# Editing an antibody Fv against a Desulfosediminicola Hpt domain-containing protein

The starting design was an antibody Fv that sat across a mostly helical face of an Hpt domain-containing protein from Desulfosediminicola, reaching onto the neighbouring strands. All structures and binding outcomes described here are computational predictions, and none was measured.

Target sequence: MSTVTVFVDIDLKELIPLFLNGRREDIAALKKALSEENYEELKNLGHSLKGVGGGYGFHFISDIGDKIEKSAKNTDAAHIQSLIDEIETSLDNLEIIYED

Starting design: VH: DVQLQESGPSLVKPSQTLSLTCSVTGDSITSNMNSWIRKFPGNRLEYMGYVFAQGFTKYNPSLKSRISITRDTSKNQYYLDLNSVTTEDTATYYCANLSMDYWGQGTLVTVSA VL: DIVLTQSPATLSVTPGNSVSLSCRASQSIDNLLHWYQQKSHESPRLLIKYASTRASGIPSRFRGRGRGTRFRLSINSVETEDFGMYFCQQWRKVPLTFGGGTKLEIK

Structure prediction before any mutation:
């Protein structure tokens, strides 16, 4: 298990709890979509994750989102499962450093 | 698909405000890192700043009190205002969503008396 | 600001040969470096993200490597459509600064 360190603009600090809650909802939606073999929804959720992470400094979320989107286009269920596990584990081992 | 397009004047006089619009179609600007970048003569690129979730902005410190980036989510547009321009602000201005690698075509703005 | 220094400023190559471009950061940026190509009369195009991951649709002849402060972009067997400007950009901290560019031109 390894800590995922994220650098966040301190002016965004008050938004971070809401942002993180949204990512937990995304993980649940991803798990549901994968169990239903709904690759179109997996692609859409991946696209959304790719877009949302960078502005908050959560680059690992944007990176994993892009990989989910690509894996959904290839219907690679095993890889998508591992990516969902990766984002969930990373959020569980998160260290946030706020800076100016 | 997603398209970004810059619009505004191509010529601005020194000391005036340069104002540009980025019109976005095919994706919502609401959660994107809506950026402005400019390319000077001589191929130097400068990241100017962005507007993001809830209207949060962050600017290049070199532009600090001169720059304002705003948005109108109902029009799916975002804007650049650069105050007190000089000839050194002559550049091609791009709007971009760098997370998705979407760029406008760029617009040349010349600052001249 | 994090300064990115690209070298060489100009690189002349015969099509079919391979090249390597350098980008050096003034402080550690981990793997938060992207590479862009800009051809004449076009907007920049993302080639490599996070130092080593090819963007969608980018040919395998483009390869990135590096971490920390030293990064390289390799182009194996350069093709005529590859000539143009190449920029690195860091995503560690705003302003998301660009390198000064390397011009890849026909020898």
């Amino acid at each position: 298990m390894s800590t995922v360190t994220v650098f966040v603009d301190i002016d965004l600090k008050e938004l971070i709890p809401l942002f993180l809650n949204g990512r937990r909802e995304d993980i649940a939606a991803l798990k549901k979509a994968l169990s239903e073999e709904n690759y179109e929804e997996l692609k859409n959720l991946g696209h959304s994750l790719k877009g949302v992470g960078g502005g908050y400094g959560f680059h690992f979320i944007s990176d994993i989102g892009d990989k989910i989107e690509k894996s959904a286009k290839n219907t690679d269920a095993a890889h998508i499962q591992s990516l969902i596990d990766e984002i969930e584990t990373s959020l569980d081992n998160l260290e946030i450093i706020y800076e100016d | 698909d997603v398209q970004l397009q810059e619009s505004g004047p191509s010529l601005v006089k020194p000391s005036q405000t340069l104002s540009l619009t980025c019109s976005v179609t095919g994706d919502s600007i609401t959660s994107n890192m809506n950026s402005w970048i400019r390319k000077f003569p001589g191929n130097r690129l400068e990241y100017m700043g962005y507007v993001f979730a809830q209207g949060f902005t962050k600017y290049n410190p070199s532009l600090k009190s001169r720059i304002s980036i705003t948005r109108d989510t109902s029009k799916n547009q975002y804007y650049l205002d650069l105050n007190s321009v000089t000839t050194e602000d002559t550049a091609t201005y791009y709007c971009a969503n760098l997370s998705m690698d979407y760029w406008g075509q760029g617009t040349l703005v010349t600052v001249s008396a | 600001d994090i300064v990115l220094t690209q070298s060489p400023a100009t690189l002349s190559v015969t099509p079919g040969n391979s090249v390597s471009l350098s980008c050096r950061a003034s402080q550690s940026i981990d793997n938060l470096l992207h590479w862009y190509q800009q051809k004449s009369h076009e907007s920049p195009r993302l080639l490599i993200k996070y130092a080593s991951t090819r963007a969608s649709g980018i040919p395998s002849r483009f390869r990135g490597r590096g971490r920390g402060t030293r990064f390289r972009l390799s182009i194996n067997s350069v093709e005529t459509e590859d000539f143009g400007m190449y920029f690195c950009q860091q995503w560690r901290k705003v302003p998301l600064t660009f390198g000064g560019g390397t011009k890849l031109e026909i020898k």

Antibody residues carry H: or L: for the heavy or light chain and are numbered sequentially along each chain. Target residues have no prefix.

The heavy chain covered a glycine-rich helical stretch, with H:Ser31 against Val52, H:Met33 over Gly55, and H:Phe52 over Gly55 and Tyr56. In CDR-H3, H:Met100 lay against His47 and Lys50. CDR-H2 also reached the target's N-terminal region, where H:Gln54 met Leu15, H:Phe56 rested on Asp9, Asp11 and Leu12, and H:Lys58 formed a salt bridge with Asp9.

The light chain gathered L:Leu32, L:Tyr50 and L:Trp91 around His59. Framework residue L:Lys49 paired with Asp66, though it was also near the like charge of Lys70. In CDR-L3, L:Arg92 lay against Phe7 and paired with Glu99, while L:Lys93 hydrogen-bonded to the backbone of Asp100.

1. Following H:S31D, H:N32S and L:L96Y, the complex was predicted to be more stable. In CDR-H1, H:Ser31 had packed against Val52, whereas the aspartate only grazed Gly51 and Val52. Position H:32 brushed Gly51 both before and after, and neither residue at L:96 held a contact with the target. Away from the edits, H:Lys58 gained a salt bridge with Asp11. That may have helped, but the local contacts did not explain the gain, and no single edit could be credited. All three were carried forward into the parent sequence, the best design so far.

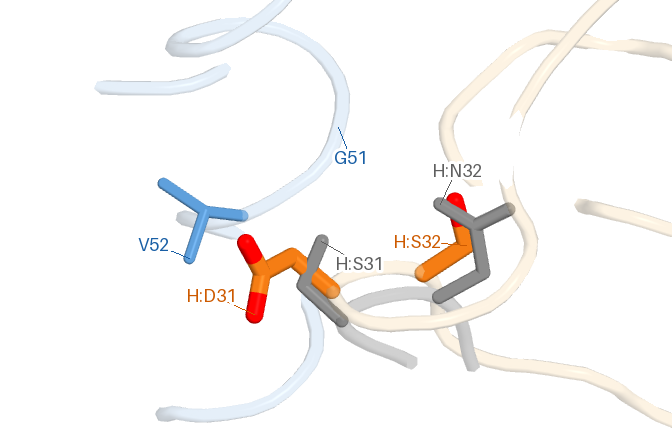
H:S31D and H:N32S beside Gly51 and Val52, with old side chains in gray, new ones in orange and target residues in blue. These views use one predicted model apiece and draw its polar contacts as dashes; the description keeps to bonds found in a majority of the models.

2. For the L:T53S and L:W91L candidate, the predicted affinity improved. In the parent sequence, L:Trp91 of CDR-L3 had packed against His59, and the leucine hydrogen-bonded to that histidine through its backbone. L:Ser53 came lightly against Asp63 and Lys67, where the threonine had made no lasting contact. Nearby, the backbone of L:Arg54 gained a hydrogen bond to Lys70, and L:Lys49 was no longer close to that lysine, although H:Lys58 lost its bridge to Asp11. The smaller side chains may have let the light chain settle more comfortably against the helices. Both edits were kept.

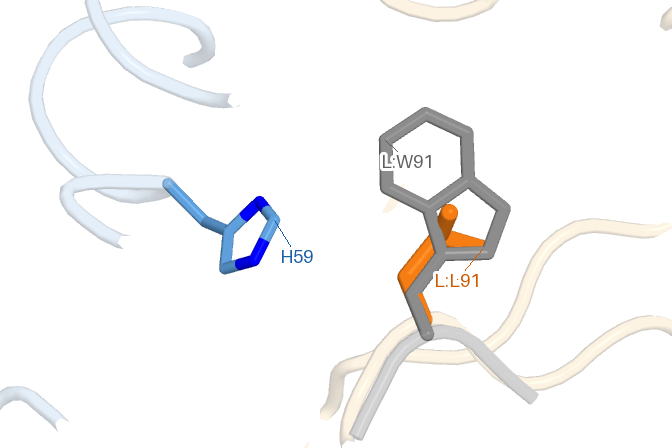
L:W91L beside target His59.

3. The modelled effect of H:N34W, H:S99T and H:M100F on binding was strongly detrimental. H:Met100 had lain across His47, Lys50 and Gly51, and the phenylalanine kept none of that packing. The contact at H:99 shifted from Gly51 to Lys50, while H:34 remained off the target. H:Ser32 gained a hydrogen bond to the Gly51 backbone and H:Leu98 reached Gly54, but L:Arg54 lost Lys70. A flexible methionine probably follows this helix surface better than a rigid ring, though the bulky tryptophan could also have disturbed the antibody internally. The parent sequence was retained.

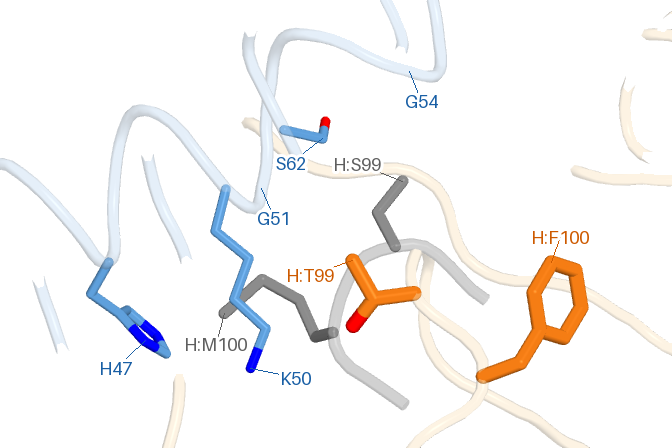
H:S99T and H:M100F with target His47, Lys50, Gly51, Gly54 and Ser62.

4. Following H:L98S, the modelled complex was about as stable as before. This CDR-H3 leucine had made no persistent contact, whereas the serine sat against Gly51 and hydrogen-bonded to its backbone. L:Tyr50 also gained a hydrogen bond to His59. Glycine leaves the main chain accessible to a small polar residue, but the new bonds may only have repaid the cost of taking those groups out of water. The edit was not kept.

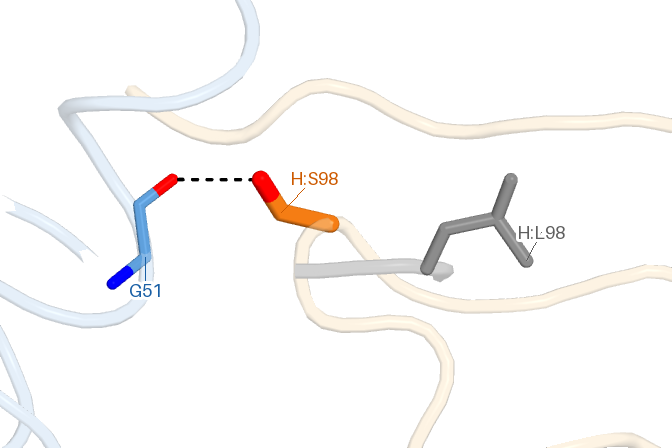
H:L98S beside target Gly51.

5. For the H:D31F and H:F56L candidate, the computed affinity declined. Phenylalanine at H:31 skimmed Gly51 and Val52 just as the aspartate had. At H:56, the ring had spanned Asp9, Asp11 and Leu12, but leucine reached only Leu12. H:Lys58 picked up packing and a salt bridge with Asp11, evidently without making up the difference. Loss of the broad aromatic face seemed the likelier cause, although this pair of edits could not establish that. Neither was carried forward.

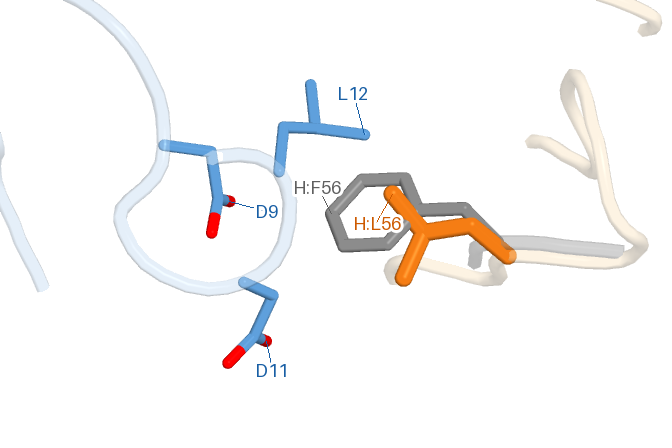
H:F56L with target Asp9, Asp11 and Leu12.

6. The predicted effect of H:S99Y, L:K49R and L:R92Q on binding was unfavorable. H:Ser99 had rested on Gly51, while the tyrosine extended to Gly54 and His59 and hydrogen-bonded to the Gly54 backbone. Arginine at L:49 kept the Asp66 salt bridge and added packing there, but like the lysine it sat near the positive charge of Lys50. Glutamine at L:92 gave up both Phe7 and Glu99. Being shorter than arginine and uncharged, it plausibly cost more than the other edits returned. The parent sequence stood.

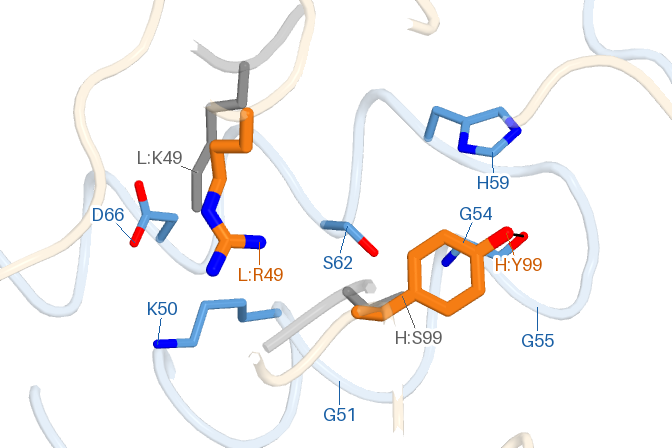
H:S99Y and L:K49R among target residues including Lys50, Gly51, Gly54, His59 and Asp66.

7. Following L:K93N, the complex was computed to be less stable. In the parent sequence, this CDR-L3 lysine made only glancing contact with Glu99 and Asp100, and the asparagine brushed Glu99 alone. So small a change in contact explained little. Charge acts at a distance, however, and the lysine may have been attracted to the target's acidic C-terminus without forming a fixed salt bridge. The lysine stayed.

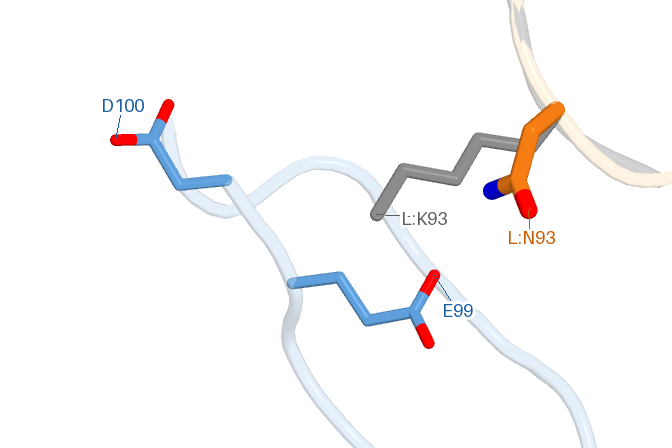
L:K93N beside target Glu99 and Asp100.

8. For the H:D27K and H:D31P candidate, the predicted affinity fell sharply. In the parent sequence, H:Asp27 had packed against His47 and hydrogen-bonded to it, and H:Asp31 had lain at the edge of Gly51 and Val52. The candidate could not be placed reliably on the target, so its contacts were unknown. Reversing a charge beside His47 or constraining CDR-H1 with proline could each have done harm. Both edits were dropped.

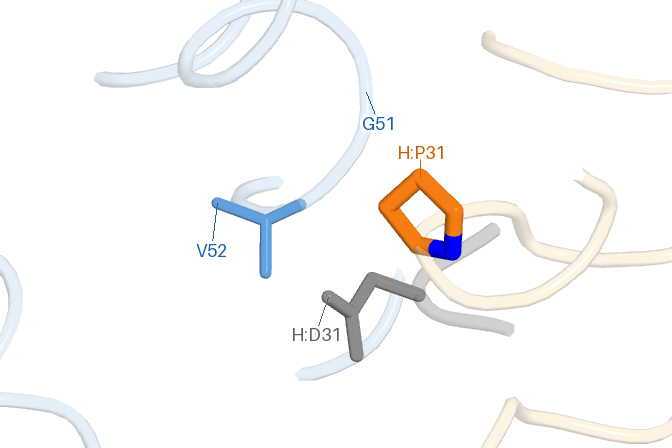
H:D31P near target Gly51 and Val52, with the candidate laid onto the pose of the parent sequence.

9. The computed effect of L:D30Q on binding was favorable. The aspartate in CDR-L1 had found no regular partner, whereas the glutamine hydrogen-bonded to the backbone of Thr5 and lay against Phe7. Both belong to the target's N-terminal strand. Glutamine is longer by a methylene and can donate hydrogen bonds, which probably suited it to an exposed backbone beside an aromatic ring. Removing a negative charge near an acidic part of the target may also have helped. This edit joined the parent sequence.

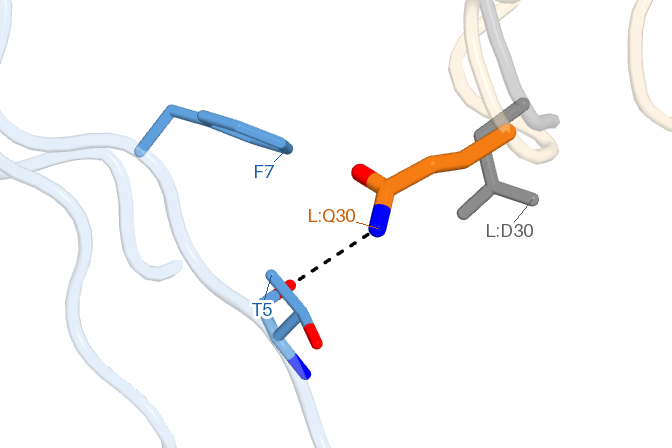
L:D30Q with target Thr5 and Phe7.

10. Following H:S99T, the predicted stability of the complex was essentially unchanged. Serine had packed against Gly51, and threonine hydrogen-bonded to its backbone, while H:Asp101 gained a salt bridge with Lys50. These polar contacts brought no clear advantage, and the edit was not kept. Since threonine was tolerated alone, the large loss in candidate 3 more likely came from H:M100F, H:N34W or the combination of edits.

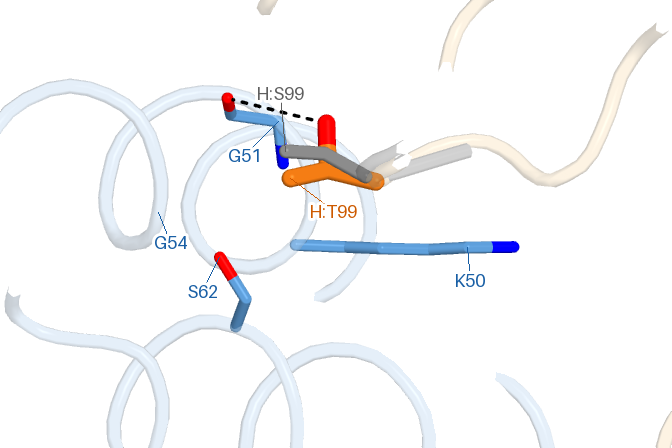
H:S99T with target Lys50, Gly51, Gly54 and Ser62.

11. For the H:A53V, H:L98S and H:S99T candidate, the modelled affinity held roughly steady. Valine at H:53 firmed up the alanine's faint contact with Tyr56, H:Ser98 again bonded to the Gly51 backbone, and H:99 exchanged Gly51 for Lys50. H:Phe52 reached Leu12 and H:Asp101 paired with Lys50. Against that, H:Met100 came away from His47 and Lys50, and L:Gln30 from Phe7. The gains and losses appeared to cancel, and the parent sequence was unchanged.

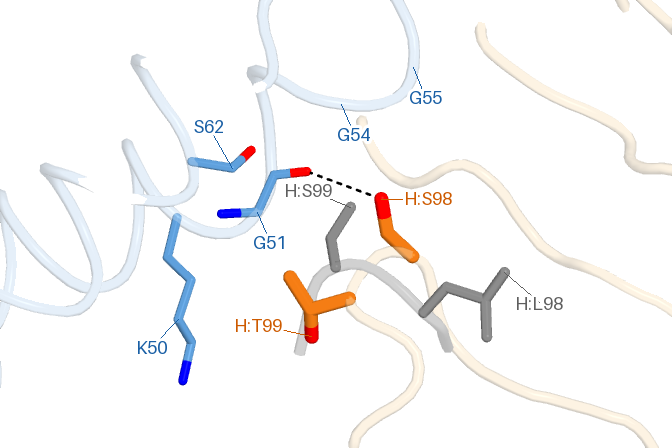
H:L98S and H:S99T with target Lys50, Gly51, Gly54, Gly55 and Ser62.

12. The effect of H:D27T, H:F52V and L:K49Y on binding was predicted to be severely detrimental. Threonine at H:27 preserved the hydrogen bond to His47, and valine at H:52 still met Gly55 and Tyr56, although with a smaller side chain. Tyrosine at L:49 replaced the Asp66 salt bridge with a hydrogen bond and packing. Elsewhere, H:Asp31 and H:Tyr50 gained hydrogen bonds to the target backbone, while L:Gln30 lost its bond to Thr5. The missing charge pair and the loss of the ring over Gly55 were both plausible causes, but could not be separated. None of the edits was kept.

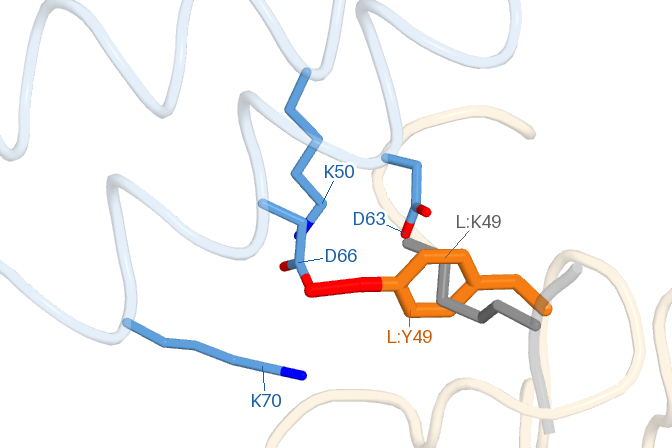
L:K49Y with target Lys50, Asp63, Asp66 and Lys70.

13. Following L:S53H and L:R92I, the complex was expected to be far less stable. L:Ser53 had only brushed Asp63 and Lys67, whereas L:Arg92 had engaged both Phe7 and Glu99. No trustworthy arrangement emerged for the candidate, leaving no new contacts to inspect. Isoleucine cannot form the arginine's salt bridge, so the result was consistent with candidate 6, though the larger histidine might also have crowded CDR-L2. The parent sequence was retained.

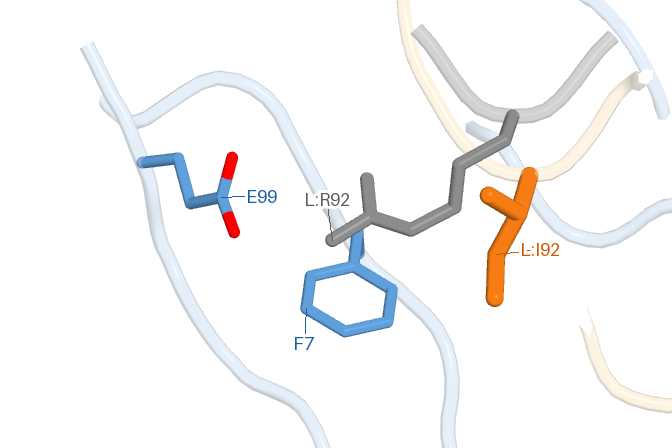
L:R92I beside target Phe7 and Glu99.

14. For the H:D27N, H:K58R and L:R92M candidate, the computed affinity declined steeply. The original residues had all made polar contacts: H:Asp27 with His47, H:Lys58 with Asp9, and L:Arg92 with Glu99. The candidate's position on the target was too uncertain to show what survived. Methionine removed the positive charge at L:92, as glutamine and isoleucine had, but the other edits also altered charge or hydrogen-bonding geometry and may have shared the blame. All three were dropped.

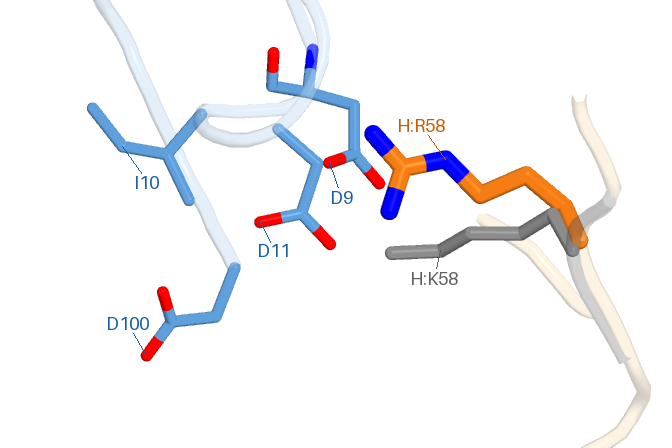
H:K58R near target Asp9, Ile10, Asp11 and Asp100, with the candidate laid onto the pose of the parent sequence.

15. The modelled effect of H:F56L alone on binding was detrimental. Leucine kept Asp11 and Leu12 this time but again lost Asp9. New packing of H:Phe52 against Leu12 and a salt bridge from H:Lys58 to Asp11 did not compensate. This isolated the edit suspected in candidate 5, and suggested that a flat ring covers the junction of strand and helix better than a branched aliphatic chain. The phenylalanine stayed.

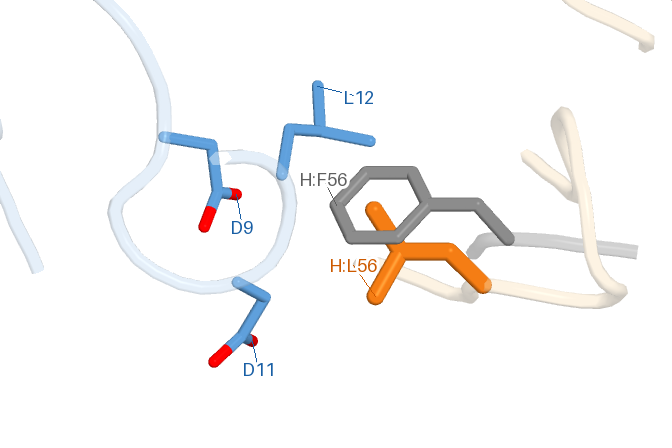
H:F56L beside target Asp9, Asp11 and Leu12.

16. Following L:Y50N, the predicted complex was less stable. The CDR-L2 tyrosine had lain against His59 and Asp63, while asparagine left His59 and only just reached Asp63. The short amide probably could not replace the surface that the aromatic ring offered to the histidine. The edit was not kept.

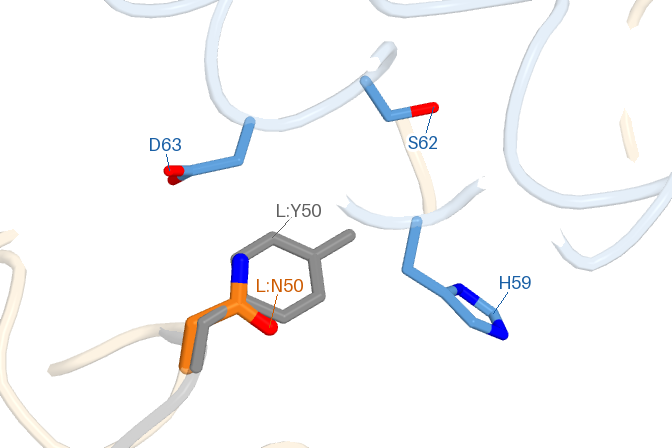
L:Y50N with target His59, Ser62 and Asp63.

The best design overall was candidate 9, which carried H:S31D, H:N32S, L:D30Q, L:T53S, L:W91L and L:L96Y. It was predicted to bind far better than the starting design, and its interface was modelled with confidence.

Final design: VH: DVQLQESGPSLVKPSQTLSLTCSVTGDSITDSMNSWIRKFPGNRLEYMGYVFAQGFTKYNPSLKSRISITRDTSKNQYYLDLNSVTTEDTATYYCANLSMDYWGQGTLVTVSA VL: DIVLTQSPATLSVTPGNSVSLSCRASQSIQNLLHWYQQKSHESPRLLIKYASSRASGIPSRFRGRGRGTRFRLSINSVETEDFGMYFCQQLRKVPYTFGGGTKLEIK

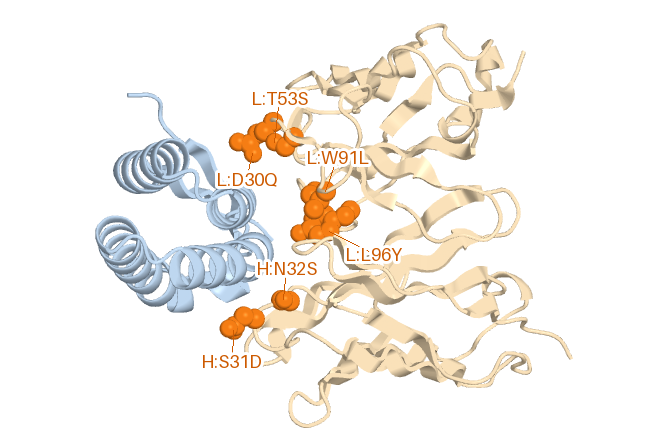
The whole final complex, with the target in pale blue, the antibody in pale orange and side chains that differ from the start as orange spheres.

Against this target, the predictions favored aromatic rings at H:56, over Asp9, Asp11 and Leu12, and at L:50, against His59 and Asp63. They also favored glutamine at L:30, reaching Thr5 and Phe7, and lysine at L:93 near the acidic C-terminus. Single edits supported each of these choices.

Grouped edits argued less directly for keeping the positive charges of L:Arg92 opposite Glu99 and L:Lys49 opposite Asp66, and for leaving H:Lys58 with Asp9 and H:Asp27 with His47. On similar evidence, the glycine-rich helix suited a ring at H:52 and a flexible methionine at H:100, and the light chain suited the smaller pair L:Ser53 and L:Leu91. The predictions discouraged shrinking the contact aromatics or neutralizing the basic residues of CDR-L3, and advised caution with proline or charge reversal in CDR-H1. Extra hydrogen bonds from H:98 or H:99 to the Gly51 backbone were tolerated but brought no predicted gain in binding.